# Substitutions in a minibinder against a Pseudomonadota thioesterase superfamily protein

Target sequence: MRDVLKVGMGETLSFEVPREKTVPFLYPESAEFQAIPEVFATGYMIGLMEWCCVRSLAPALEDGEGSLGIAINVSHLAPTPPGARVVVEAKIIAIDGRKVSWHVVARDEVDLIGEGTIGRAVVRWSSFTQRLAEKAATIAARRATKPSGTD

Starting binder: DVLELISRIPDVELRRAAQDLVISGRLLMYLARRYAELVARGEDAESTREALRKSYEEHLEKFREFLEAARRARERARQ

Predicted complex (target, then binder):
């Protein structure tokens, strides 16, 4: 991770909400979510805020580095219909080693729709994928020793 | 959450000014807390101090804008 980020640095992202980012599309297998009107889903608004944070990190990432989300504390304050444009702003409020925190704000064309904080950690993909593969192996090993019918 | 209450304000100018005041105030609070943490740990706080200073000036600007919007909203409500 390059030492080029400063507290107070900002990034913005503009996005037109497609129908596929509305609540029924979060988990198509959920009858409960499919019964909710087509409104910009909180999970996708948070994803959009994280995308803005990811863009904010780009100048600091070295080859083989990326980031993963570690903390989200965000309120969804107003609904947004599909077809509307959302603008997200992210400002760095803390840098603590490889951990970065942002203040995030989202607005649609009418209202403030989201506000809060997001944390991400810069990681080396080689180390992360090794740890992920170790967990996958642990899960596979535990399934192999389970008595028949425990699932 | 105060932003939820503010969202119910029907006067558009007043609502937006109140939102900007709260948002800038929250940014100021996050930076002030971070600055205090760094100073207490004896760590380099220079970029956080500069961001805090700038955020303070922006918050004062939003406060002035809010007071003027509130004055105009009161005048509209008297009619």

The site on this thioesterase superfamily protein consisted of strands and neighboring loops, with hydrophobic residues such as V7, I93, V105 and L112 lying among the charged K91, R107, D111 and E115. The 79-residue binder met it mainly through helix 2, with further contacts from helices 1 and 3. All structures and binding effects described here were computed, and none is an experimental measurement. Each candidate was compared with the baseline, the best design up to that point.

## 1. Positions 1 and 30

Changing D to N at position 1 and Y to D at position 30 was predicted to impair binding. The binder's N-terminal D1 had only grazed target S75 and L77, whereas Y30, in helix 2, had rested on target I93, H103 and T117. Neither replacement held a contact, and the pose shifted. Losing the aromatic ring was the likelier cause, though it was not tested alone.

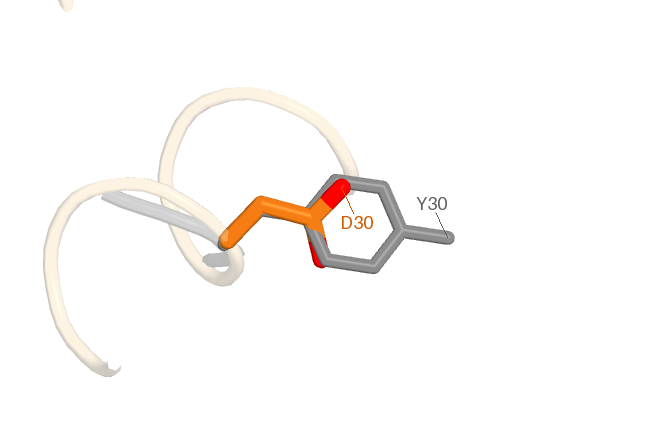
Y to D at position 30, with the old binder laid onto the new pose and no target residue near enough to draw; close-ups show old side chains in gray, new ones in orange and target residues in blue. Only one of the repeated predictions is pictured each time, with dashes for its possible hydrogen bonds; some don't hold up in repeat predictions, and the text doesn't count them.

## 2. Positions 3 and 46

With L to Q at position 3 and E to G at position 46, predicted binding was essentially unchanged. In helix 1, Q3 kept the leucine's packing on target L77 and L112, trading contact with E115 for a hydrogen bond to the L112 backbone. Position 46, in helix 3, engaged nothing steadily either way. Binder R15 lost its salt bridge to target D111, while binder Y30 gained a hydrogen bond to target E115.

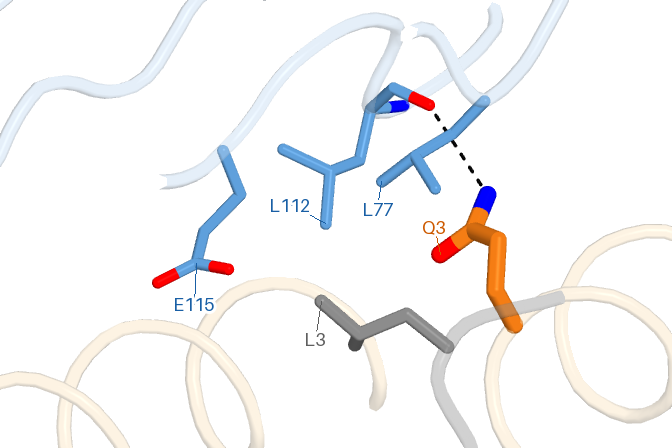
L to Q at position 3, beside target L77, L112 and E115.

## 3. Position 34

The substitution of R to Y at position 34 was computed to be favorable. Like the arginine, this helix 2 tyrosine packed on target A94 and hydrogen-bonded to the I95 backbone, but it also lay against V7 and I95. Binder L27 and L31 gained packing on target K91 and V7, respectively. A broad ring apparently suited this nonpolar patch, and the candidate became the baseline.

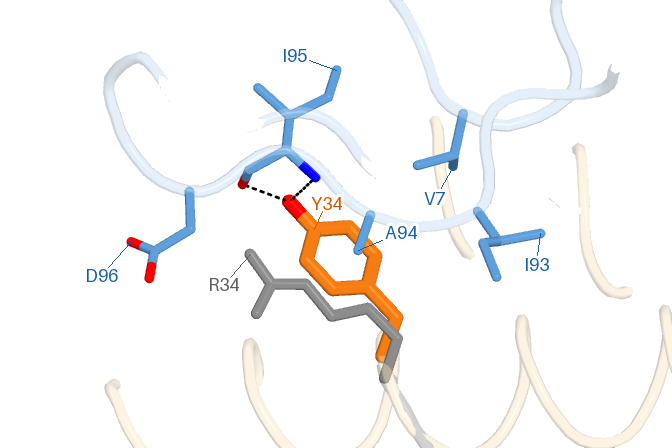
R to Y at position 34, with target V7, I93, A94, I95 and D96.

## 4. Position 19

Q to R at position 19 made the candidate much less likely to bind, by the model. The helix 2 arginine kept the packing on target L112 and formed a salt bridge with D111. However, binder R15 lost its own bridge to D111, R16 its hydrogen bond to the target V110 backbone, and L27 its packing on target K91. Another positive charge may have disturbed the neighboring arginines.

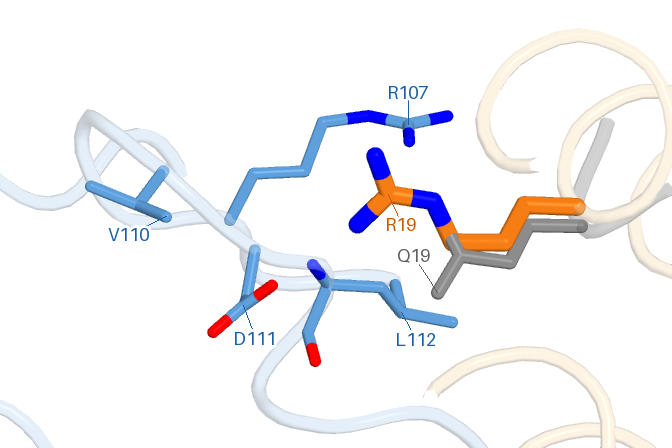
Q to R at position 19, near target R107, V110, D111 and L112.

## 5. Positions 26 and 47

The modelled interface deteriorated sharply with R to L at position 26 and S to G at position 47. Leucine, in helix 2, still packed on target E115 but could not replace the salt bridge. In helix 3, glycine gave up a faint contact with target K6, and binder T48 left target V7. Both the lost charge and glycine's tendency to loosen helices could have contributed.

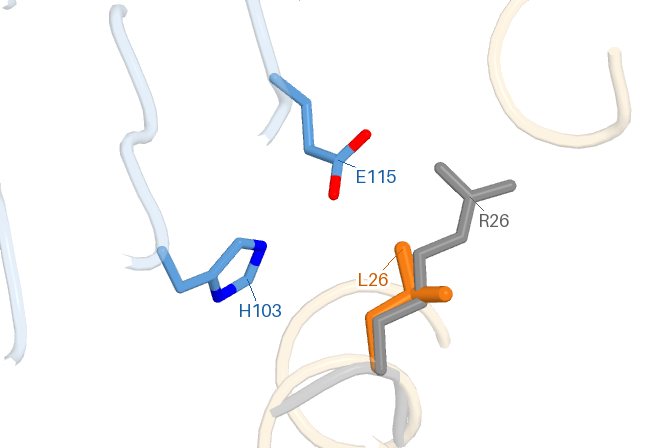
R to L at position 26, with target H103 and E115.

## 6. Position 27

L to S at position 27 was computed to be roughly neutral. The leucine, midway along helix 2, had packed on target K91 and H103, which serine only brushed. Hydrophobic bulk here seemed to contribute little.

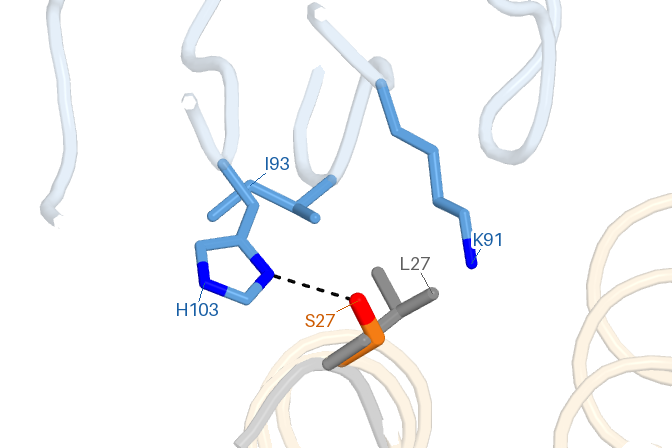
L to S at position 27, facing target K91, I93 and H103.

## 7. Positions 23 and 34

Combining I to G at position 23 with Y to R at position 34 was predicted to impair binding severely. Binder I23, in helix 2, had covered target V105 and L112; glycine merely skimmed H103. R34 formed a salt bridge with target D96 but lacked the ring's packing on V7 and I95. Binder R16 reached the target D108 backbone, pressing against the like-charged R107. Arginine at 34 was already the less favored option, and stripping away I23 probably compounded the loss.

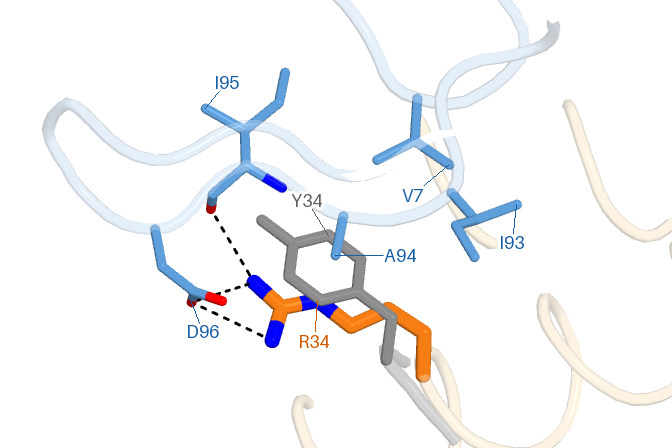
Y to R at position 34, among target V7, I93, A94, I95 and D96.

## 8. Position 58

E to Y at position 58 was computed to be unfavorable. The helix 3 glutamate had formed a salt bridge with target K91, and tyrosine found no lasting contact. The ring apparently offered nothing in exchange for the charge pair.

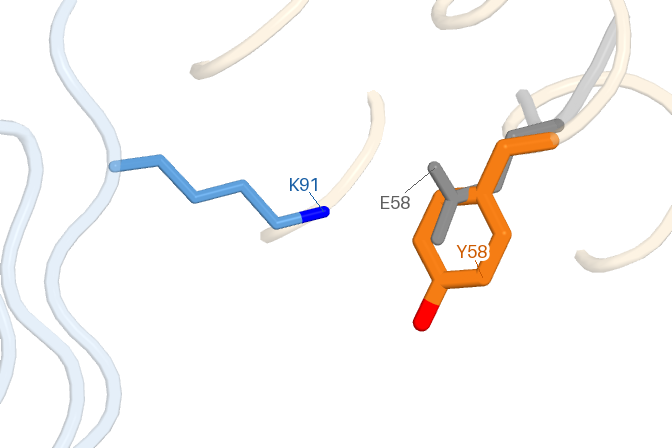
E to Y at position 58, with target K91.

## 9. Positions 1 and 19

A candidate carrying D to Y at position 1 and Q to I at position 19 was far less likely to bind, by the model. Y1 lost the baseline's hydrogen bond to target S75, though it also removed a negative charge near E115. I19 still packed on target L112, but binder R15 and R16 let go of target D111 and V110, as in candidate 4. Glutamine may have helped accommodate those arginines, although the two substitutions could not be separated.

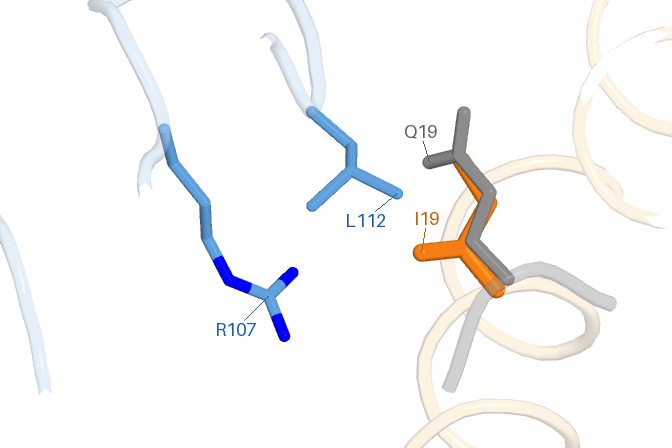
Q to I at position 19, beside target R107 and L112.

## 10. Position 31

The modelled interface was about as good after L to T at position 31. This helix 2 leucine had packed on target V7 and I93, while threonine kept only a glancing contact with V7. In helix 3, binder S47 settled on target K6 and T48 left V7. The full leucine side chain appeared dispensable.

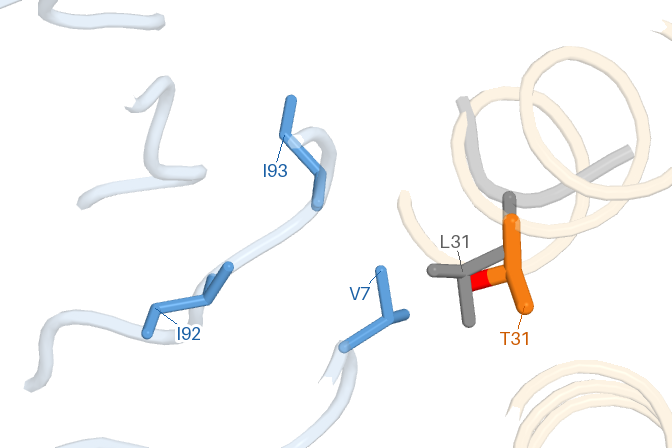
L to T at position 31, with target V7, I92 and I93.

## 11. Position 3

L to E at position 3 was computed to be strongly unfavorable. Glutamate retained packing on target L77, lost L112, and placed a negative charge near E115. Binder R15, L27 and L31 also lost contacts. Since the similarly sized but neutral glutamine had been tolerated in candidate 2, charge repulsion was the most plausible explanation.

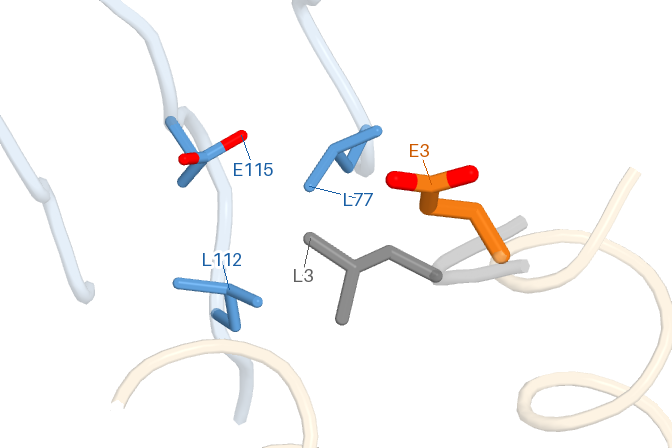
L to E at position 3, near target L77, L112 and E115.

## 12. Position 26

R to T at position 26 was predicted to impair binding. The short threonine packed on target H103, abandoning both the packing and the salt bridge with E115. Made alone, this substitution suggested that the arginine's reach and charge mattered in their own right.

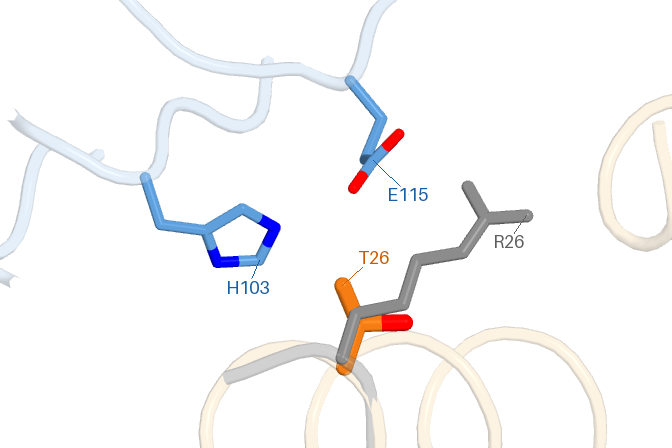
R to T at position 26, with target H103 and E115.

## 13. Positions 27 and 47

With L to H at position 27 and S to N at position 47, the modelled interface improved. H27 preserved the packing on target K91 and H103 and added a hydrogen bond to H103. N47 packed on target K6, which serine had scarcely reached. The gain came despite binder E58 losing its salt bridge to K91. Either substitution could have been responsible, and both entered the baseline.

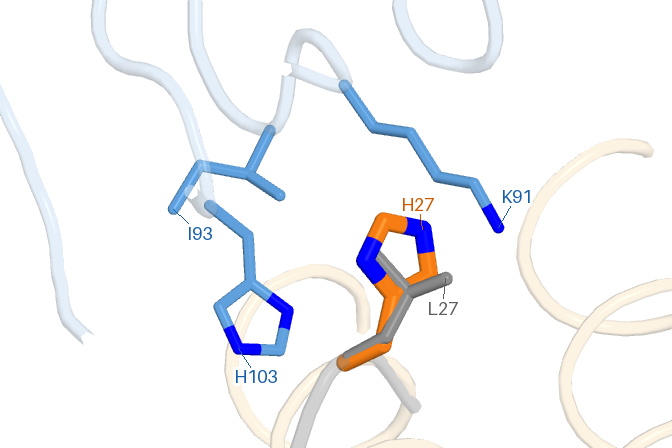
L to H at position 27, facing target K91, I93 and H103.

## 14. Positions 15 and 47

R to K at position 15, together with N to L at position 47, left the candidate less likely to bind, by the model. The helix 2 lysine maintained the salt bridge with target D111, while L47 lost target K6 and only grazed V7. That made position 47 the more visible loss, though lysine may also have been an imperfect stand-in for arginine.

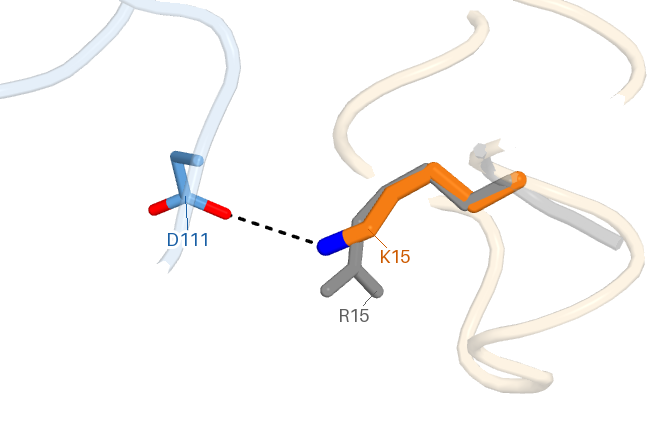
R to K at position 15, with target D111.

## 15. Positions 30 and 31

Y to K at position 30 and L to A at position 31 were together computed to be highly unfavorable. The packing of Y30 on target I93, H103 and T117 disappeared, as did that of L31 on V7 and I93, and the binder adopted another pose. A smaller residue at 31 had been tolerated, whereas both candidates lacking Y30 had moved, implicating the tyrosine as an anchor.

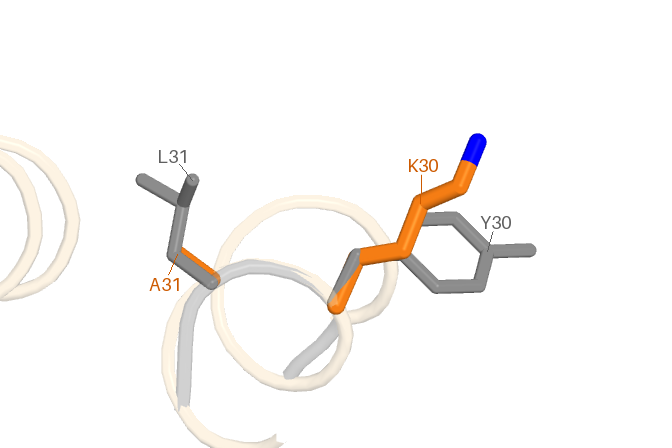
Y to K at position 30 and L to A at position 31, with the old binder laid onto the new pose and no target residue within drawing range.

## 16. Positions 1 and 26

Introducing D to E at position 1 and R to E at position 26 was predicted to impair binding greatly. E1 lost the hydrogen bond to target S75, and E26 turned the salt bridge with target E115 into a meeting of like charges. Binder H27 also lost its hydrogen bond to target H103, and T48 its packing on target V7. The charge reversal probably dominated, in keeping with the other replacements of R26.

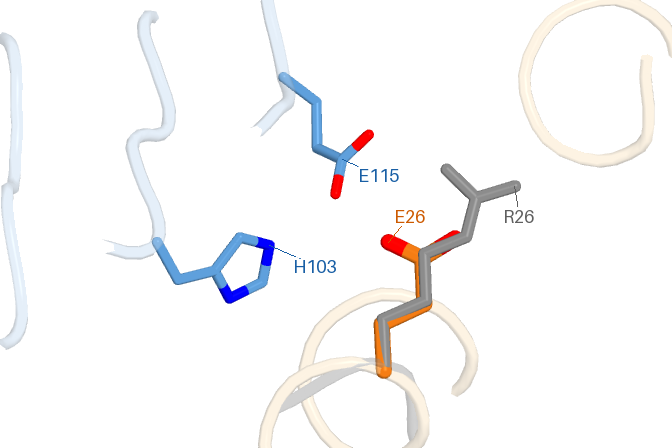
R to E at position 26, beside target H103 and E115.

## 17. Position 34

The modelled interface deteriorated with Y to A at position 34. Alanine just reached target I93, giving up the packing on V7, A94 and I95 and the backbone hydrogen bond. Binder L31 and T48 also came off V7, suggesting that the ring helped seat its neighbors.

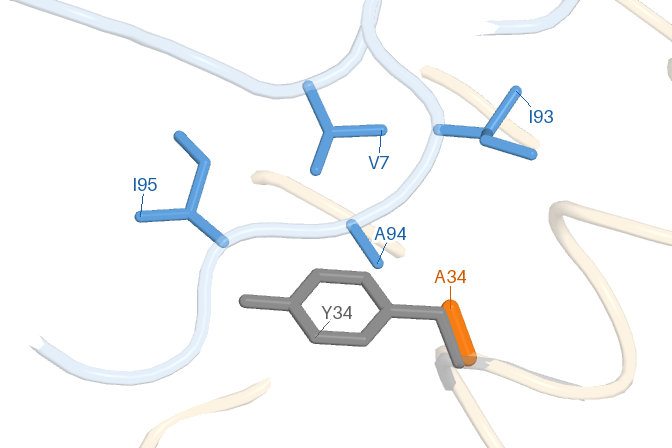
Y to A at position 34, with target V7, I93, A94 and I95.

## 18. Position 15

R to Y at position 15 was computed to be unfavorable. Tyrosine hydrogen-bonded to target D111 where arginine had formed a salt bridge. A neutral donor seemed a poorer match for this acidic loop residue.

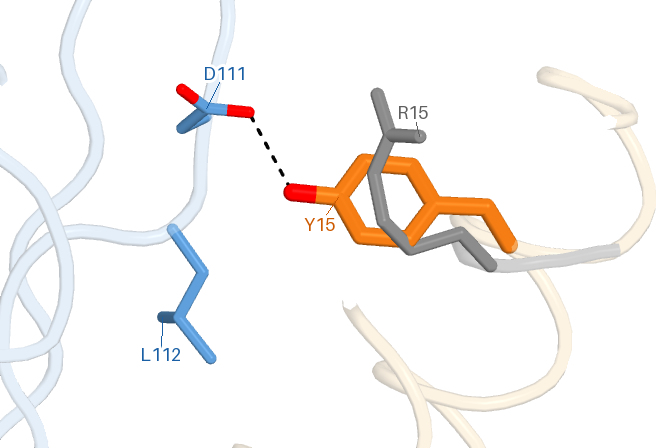
R to Y at position 15, near target D111 and L112.

## The final design and what the target wants

Candidate 13 was the best overall, carrying R to Y at position 34, L to H at position 27 and S to N at position 47. Its interface was confidently modelled, and it was much more likely to bind than the starting design, by the model.

Final binder: DVLELISRIPDVELRRAAQDLVISGRHLMYLARYYAELVARGEDAENTREALRKSYEEHLEKFREFLEAARRARERARQ

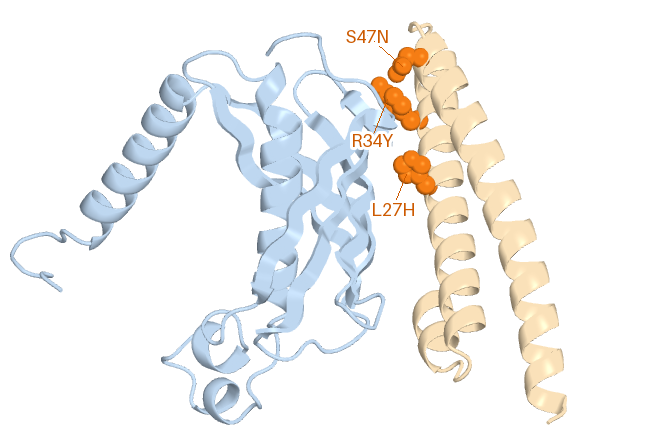
The final complex, with the target in pale blue, the binder in pale orange and side chains that differ from the start as orange spheres.

The predictions favored a helix 2 with tyrosines at binder position 30, over target I93, H103 and T117, and at position 34, against target V7, A94 and I95. They also favored arginines at 26 and 15, opposite target E115 and D111, and glutamine at 19. Hydrophobic I23 over target V105 and L112 looked important, though it was never changed alone. H27 and N47 were favored as a pair, with polar side chains meeting target H103 and K6. Positions 27 and 31 each tolerated a smaller residue, and position 3 accepted leucine or glutamine.

The predictions argued against acidic residues at binder positions 3 and 26 near target E115, an extra arginine at 19, tyrosine in place of the charges at 15 or 58, and the loss of either ring at 30 or 34.